Target, a DUF458 domain-containing protein from Spirochaetota: METPKLIFHNLSDEIFSVSEVCAEIEKYINNQQDCVYNLTVGSDSLYQSKETVFVTAIIIHRLGKGARFFYTRRRSMQNLDLCSRLLQETYDSIAVVKEIEKTGIIYLVNDFSIHIDAGDNGDSRKILKECISFVKGYGYNCKVKPDSCAASKVADRFTK

Starting design, a 93-residue minibinder: MKAFVSSDDDQLTITLEDDDDDQVTVTLDKDGDSFDAFSPWVKDASGKIVAAGVEINDDQDQVRALILYENELYVVTLTLDDDGDYDVELKKR

This is the structural model for those sequences.
Amino acid sequence: METPKLIFHNLSDEIFSVSEVCAEIEKYINNQQDCVYNLTVGSDSLYQSKETVFVTAIIIHRLGKGARFFYTRRRSMQNLDLCSRLLQETYDSIAVVKEIEKTGIIYLVNDFSIHIDAGDNGDSRKILKECISFVKGYGYNCKVKPDSCAASKVADRFTK
Amino acid sequence: MKAFVSSDDDQLTITLEDDDDDQVTVTLDKDGDSFDAFSPWVKDASGKIVAAGVEINDDQDQVRALILYENELYVVTLTLDDDGDYDVELKKR
């Protein structure tokens, strides 16, 4: 019996495997092929009440014309500091991107990247460099939020 | 839990408020006459983490955001009405 390792939801609470997410993204692209499409994977976490919740998102952005959003959530009882959570978020994003890559969808988009949110805390600077090196070591594009930025944009040239 | 929206020329701001008046906010950038805001994750001003993704439909009259607050996920749906105001719907996931 096949059991999916990762289960995603869209914002209408429908359920998808990674391959089904990629099929939905391909449909989205094919419905308006004359647009610019950016595919982003990013993770974040929250620690509260002895539990850490990790969320990983897959976003397909049709520049100027909307987006579609898919997410997966996992819970952990590990007590991880901020630096360790950033590293784990990066691992979670890489794991998702490795599954996405198997479908070939990344060749249908104009940009494909992992976003890392280091926040505006200088203490995470060393671990951020390790996270960037890890993403680059797998051969993926990596984008990092500015030190004090509360938002990010998808037009990134970070390759190599 | 309540959800509110405010809008100015440049931005759309979504606020979640609990019964103790603690708030988390998500701000989306506008782009002229169209709504082209996107960020996989946005941190609110209170320092409580907000994991927000934005889904915008093809007609750009409906915006949905995913918010992680106090270890629960919420989806906020904003639907633009005929008067130019947003109707707000909040659902916990």

The site consists mostly of target strands, with hydrophobic residues such as Val55, Ile59 and Phe69, charged ones such as Arg62 and Arg68, and loop residues such as Leu11 and Gly64. All structures and outcomes here are computed, and none has been measured. Swaps always name binder residues.

Problem: What does Ile56Ser + Arg64His + Glu70Leu + Val75Ala do to the starting design?

Solution: Binder Ile56 pairs its backbone with target Ala67. Arg64 and Val75 touch target Leu11, Arg64 also hydrogen-bonds to target Ser12, and Glu70 meets target Gln48. Predicted affinity falls sharply. No reliable pose emerges, perhaps because Ser and Ala give up hydrophobic surface.

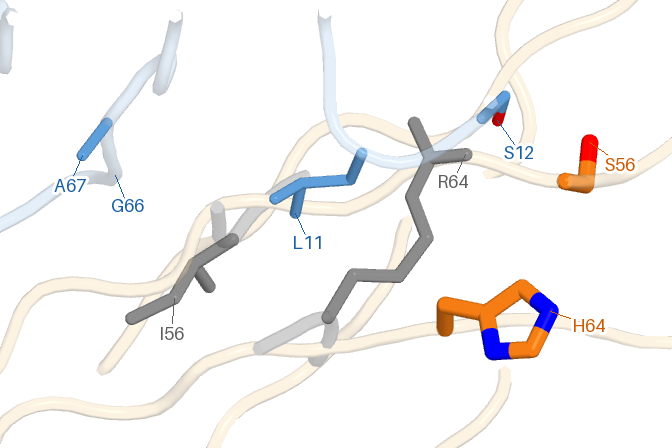
Arg64His and Ile56Ser by target Leu11, Ser12, Gly66 and Ala67, with old side chains gray, new ones orange and target residues blue. Dashes in these pictures mark polar contacts in a single prediction; the discussion ignores those that don't recur across predictions.

Problem: How does Pro40Thr + Asp58Leu fare?

Solution: Binder Pro40 grazes target His115, while Asp58 forms salt bridges with target Arg62 and Arg68. The variant scores far below the start, and its placement is uncertain. Leucine cannot pair with arginines, a likely cause.

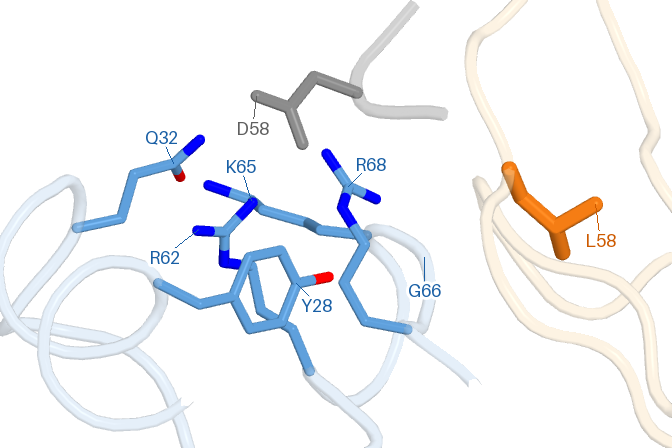
Asp58Leu laid onto the earlier pose, near target Arg62 and Arg68.

Problem: What about Pro40Leu + Val42Ser?

Solution: Besides Pro40's light contact, binder Val42 brushes target Lys145 and Ala150. The pair is predicted to improve binding and becomes the best design so far. The pose shifts, leaving Leu40 just touching target Cys149, Ser42 just touching target Asp117, and binder Lys43 near the like-charged target Arg85. These contacts do not explain the gain, though removing proline may help the binder's strand.

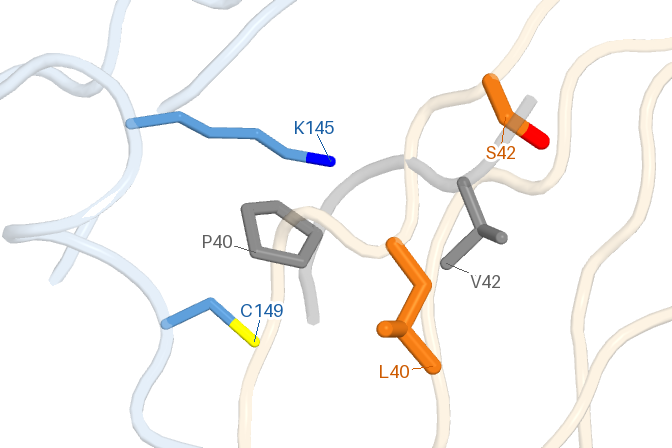
Pro40Leu and Val42Ser by target Lys145 and Cys149, with the old binder laid onto the new pose.

Problem: What follows from Val50Ala + Val54Leu + Ile56Phe + Arg64Glu?

Solution: Binder Val50 rests on target Asp44 and Leu46, and Val54 skims target Phe69. Ile56 now lightly touches target Gly66 to Arg68, and Arg64 holds target Leu11 and Ser12. The result is a large predicted loss. Without a dependable pose, lost packing at 50 and crowding at 56 remain guesses.

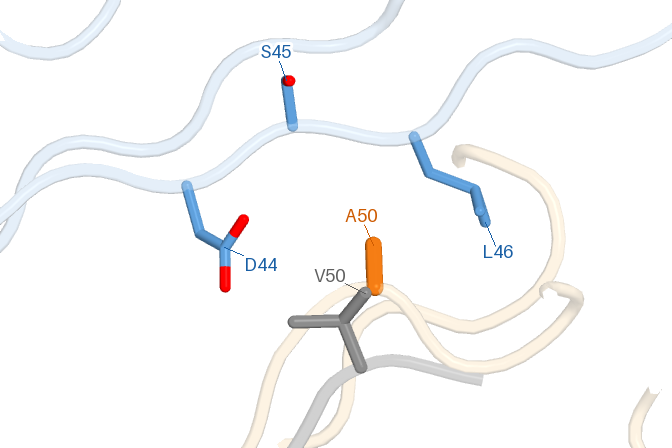
Val50Ala laid onto the earlier pose, beside target Asp44, Ser45 and Leu46.

Problem: What happens with Glu55Lys + Asp58Arg?

Solution: Binder Glu55 lies against target Leu11, Arg68 and Phe69, and Asp58 pairs with target Arg62 and Arg68. The variant is predicted to bind much worse. It finds no convincing position, probably because both swaps bring positive charge to a positive patch.

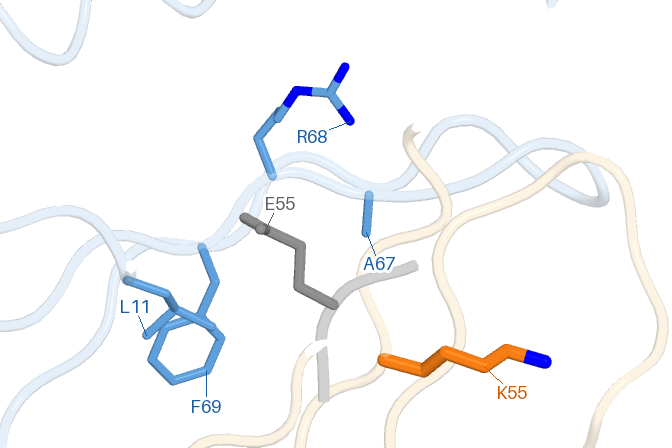
Glu55Lys laid onto the earlier pose, among target Leu11, Arg68 and Phe69.

Problem: What is the effect of Leu73Tyr + Arg93Ile?

Solution: Binder Leu73 sits on target Val55, Tyr71 and Arg73. Arg93 hydrogen-bonds to the backbone of target Leu11 and touches target Asp13. These swaps are predicted to impair binding severely. The complex is unresolved, but tyrosine may be too bulky, and isoleucine has no side-chain hydrogen-bond donor.

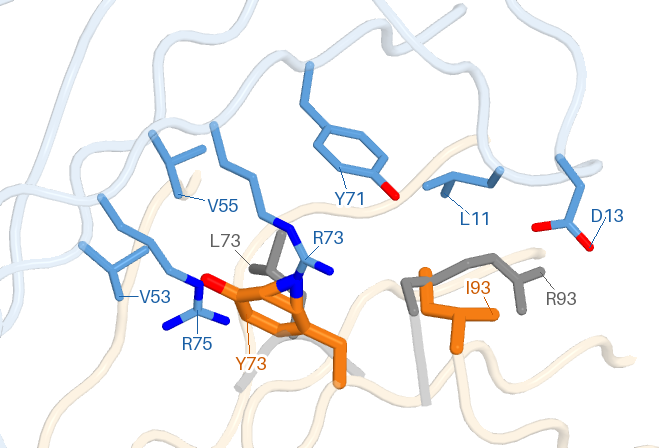
Leu73Tyr and Arg93Ile with target Leu11, Asp13, Val55, Tyr71 and Arg73.

Problem: How does Arg64Asn + Glu72Asp compare?

Solution: Binder Arg64 contacts target Leu11 and Ser12, and Glu72 makes a salt bridge with target Arg75. Predicted affinity falls. In a shifted pose, Asn64 keeps Leu11 but loses the Ser12 hydrogen bond, and Asp72 hardly reaches Arg75. Shorter reach may explain the loss.

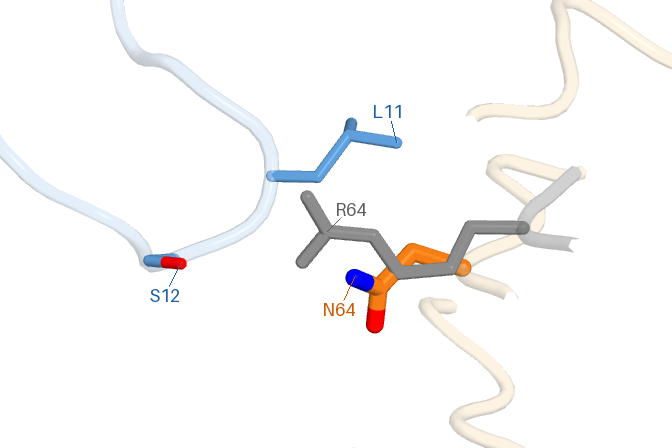
Arg64Asn next to target Leu11 and Ser12.

Problem: What does Phe38Arg + Arg64Ala + Leu68Tyr + Val75Glu bring?

Solution: Binder Phe38 brushes target Ile59 and Ser148, Leu68 lies on target Leu46 and Val53, and Arg64 and Val75 meet target Leu11. The variant scores far below the best design so far. No pose is trustworthy, possibly because charges now face hydrophobic residues.

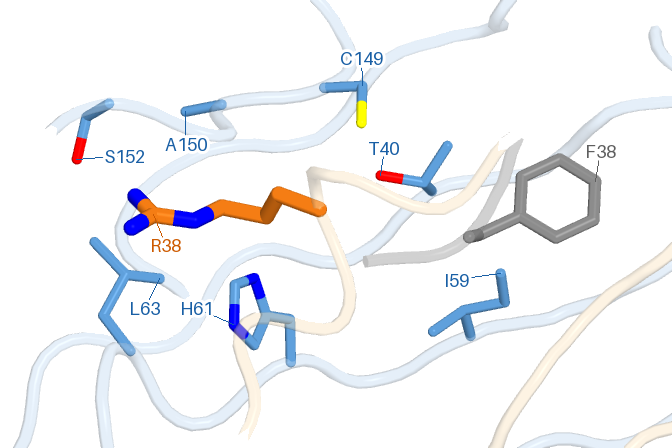
Phe38Arg laid onto the earlier pose, near target Thr40, Ile59 and His61.

Problem: And Lys48Glu + Asn57Ile + Tyr69Met + Arg93Tyr?

Solution: Binder Lys48 and Tyr69 graze target Leu46, Asn57 grazes target Arg68, and Arg93 engages target Leu11 and Asp13. A steep loss is predicted, with no settled pose. Arg93 has the firmest contacts to lose, making its swap a suspect.

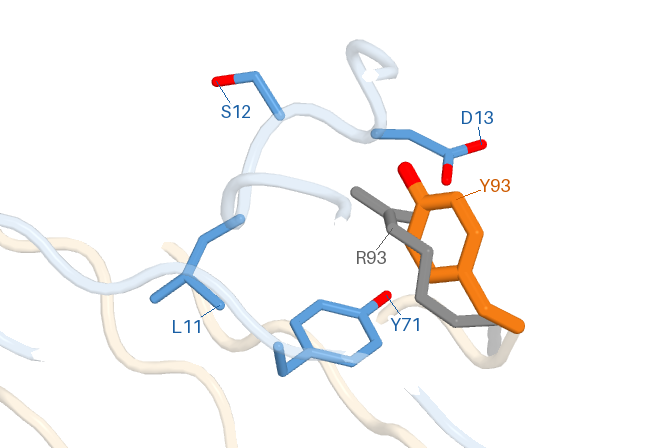
Arg93Tyr laid onto the earlier pose, by target Leu11, Ser12 and Asp13.

Problem: Where does Ser39Lys + Asp58Glu + Leu73Ile + Arg93Trp lead?

Solution: Binder Ser39 skims target His115, Ser148 and Cys149. Asp58 holds the two target arginines, Leu73 the patch around target Tyr71, and Arg93 target Leu11 and Asp13. Predicted affinity drops heavily, and the docking is unclear. Two swaps preserve chemistry, so shape may matter, though the other two could account for everything.

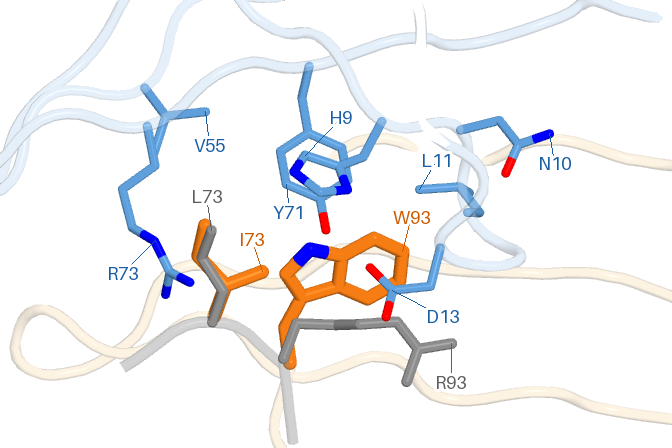
Arg93Trp and Leu73Ile laid onto the earlier pose, with target Leu11, Asp13, Val55 and Tyr71.

Problem: What comes of Ile56Val + Asn71Lys?

Solution: Binder Ile56 lightly touches target Gly66 to Arg68, and Asn71 hydrogen-bonds to the backbones of target Gln48 and Glu51. Predicted binding is about unchanged, and the swaps are not kept. Val56 makes a backbone hydrogen bond to Arg68. Lys71 trades those asparagine bonds for a salt bridge with Glu51, perhaps an even exchange.

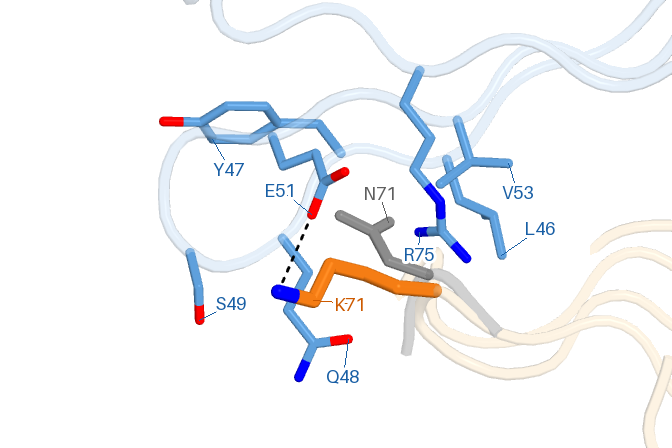
Asn71Lys near target Gln48, Glu51 and Val53.

Problem: How does Ser34Arg + Trp41Phe + Ala52Leu + Arg64Met do?

Solution: Binder Ser34 has no lasting contact, and Trp41 covers target Ser43, Asp44, Val55 and Asp117. Ala52 grazes target Phe69, and Arg64 contacts target Leu11 and Ser12. Predicted affinity rises, making this the best design so far.

The pose shifts, and Arg34 hydrogen-bonds to the backbone of target Gly64. Phe41 adds target Gly42 and Ala57, while Leu52 takes over Val55. Met64 keeps only Leu11, so the Ser12 bond appears dispensable. Binder Asp58 loses its salt bridge to target Arg68 but hydrogen-bonds to target Gln32. Better hydrophobic fit may contribute, though no swap can be credited alone.

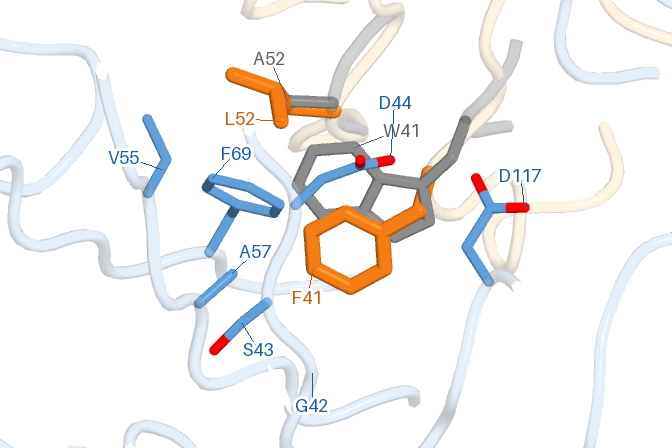
Trp41Phe and Ala52Leu with target Gly42, Ser43, Asp44, Val55 and Ala57.

Problem: What does Arg34Lys + Ala37Lys + Gly53Ile + Leu68Ile change?

Solution: Binder Arg34 bonds to target Gly64, and Leu68 rests on target Leu46 and Val53. Ala37 brushes target His61 and Ala67, and Gly53 brushes target Phe69. The variant is predicted to bind far worse and cannot be placed reliably. Larger side chains at 37 and 53 may not fit.

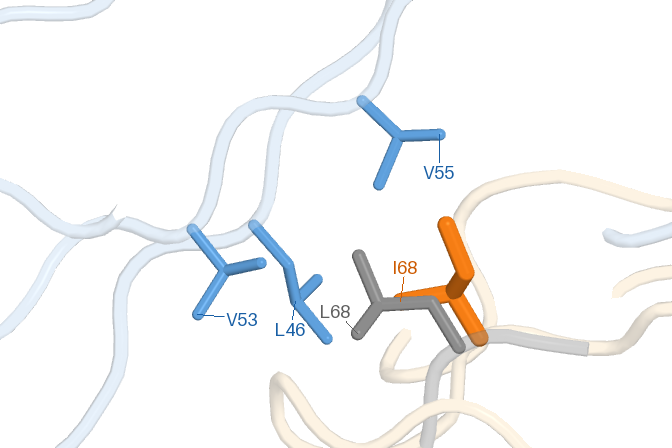
Leu68Ile laid onto the earlier pose, against target Leu46, Val53 and Val55.

Problem: What results from Leu40Gly + Arg93Glu?

Solution: Binder Leu40 now lies on target Thr40, Ile59 and His115, and Arg93 has a salt bridge with target Asp13. The predicted loss is large. The binder adopts a different pose, with Gly40 making no stable contact and Glu93 pairing with target Arg157. Lost packing and repulsion from Asp13 plausibly disfavor the earlier arrangement.

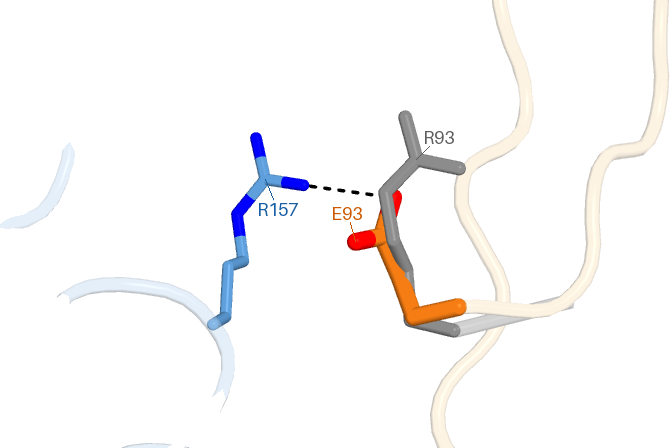
Arg93Glu and target Arg157, with the old binder laid onto the new pose.

Problem: What does Ala37Ser + Glu70His do?

Solution: Binder Ala37 lightly contacts target His61 and Ala67, and Glu70 leans on target Gln48. The variant scores far above the best design so far and replaces it. Ser37 just touches target Ala150 and Ala151, and His70 stays on Gln48, which explains little. The gain may be indirect: binder Asp58 gives up target Gln32 and regains its salt bridge with target Arg68, while binder Gln60 hydrogen-bonds to the backbone of target Gly64.

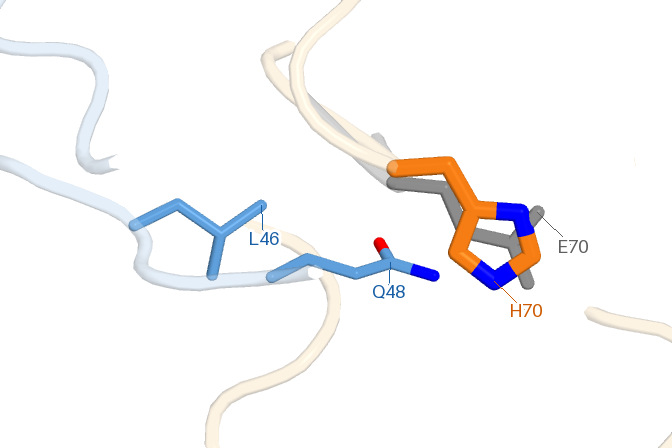
Glu70His beside target Leu46 and Gln48.

The best design overall carries Ser34Arg + Ala37Ser + Pro40Leu + Trp41Phe + Val42Ser + Ala52Leu + Arg64Met + Glu70His. It is predicted to bind far better than the start, with a confidently modelled interface.

Final design: MKAFVSSDDDQLTITLEDDDDDQVTVTLDKDGDRFDSFSLFSKDASGKIVALGVEINDDQDQVMALILYHNELYVVTLTLDDDGDYDVELKKR

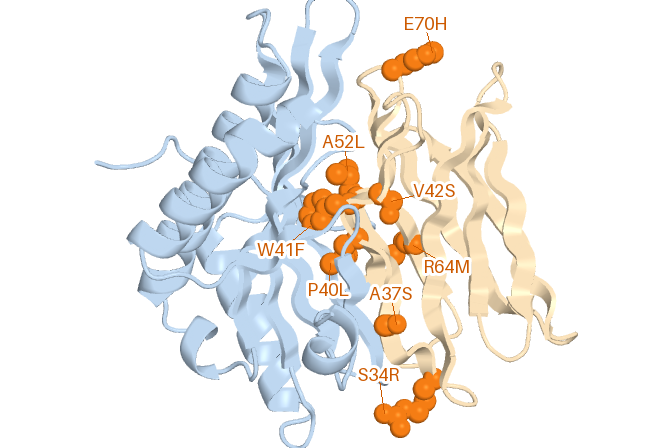
The final complex, with the target pale blue, the binder pale orange and side chains that differ from the start as orange spheres.

The predictions favor a binder that lays hydrophobic side chains across the target's strands. Binder Phe38, Leu40 and Phe41 gather around target Ile59, Leu52 covers target Val55, and Leu68 covers target Leu46 and Val53. Binder Met64 and Leu66 meet target Leu11, and Leu66 and Leu73 meet target Tyr71. Binder Phe38 and Ile56 also pair their backbones with target Ala150 and Ala67, respectively.

Among polar residues, the models favor acidic binder Glu55 and Asp58 by target Arg68, with Asp58 also reaching target Arg62. They favor long hydrogen-bond donors at binder 34 and 93, for the backbones of target Gly64 and Leu11, along with a small residue at 37 and histidine at 70.

The predictions disfavor positive charge facing the target's arginines, negative charge facing its Asp13, and stripping side chains from the hydrophobic contacts. Every variant altering binder Asp58, Leu68, Leu73 or Arg93 is predicted to bind far worse, although each carries other swaps, so no single position is proven essential.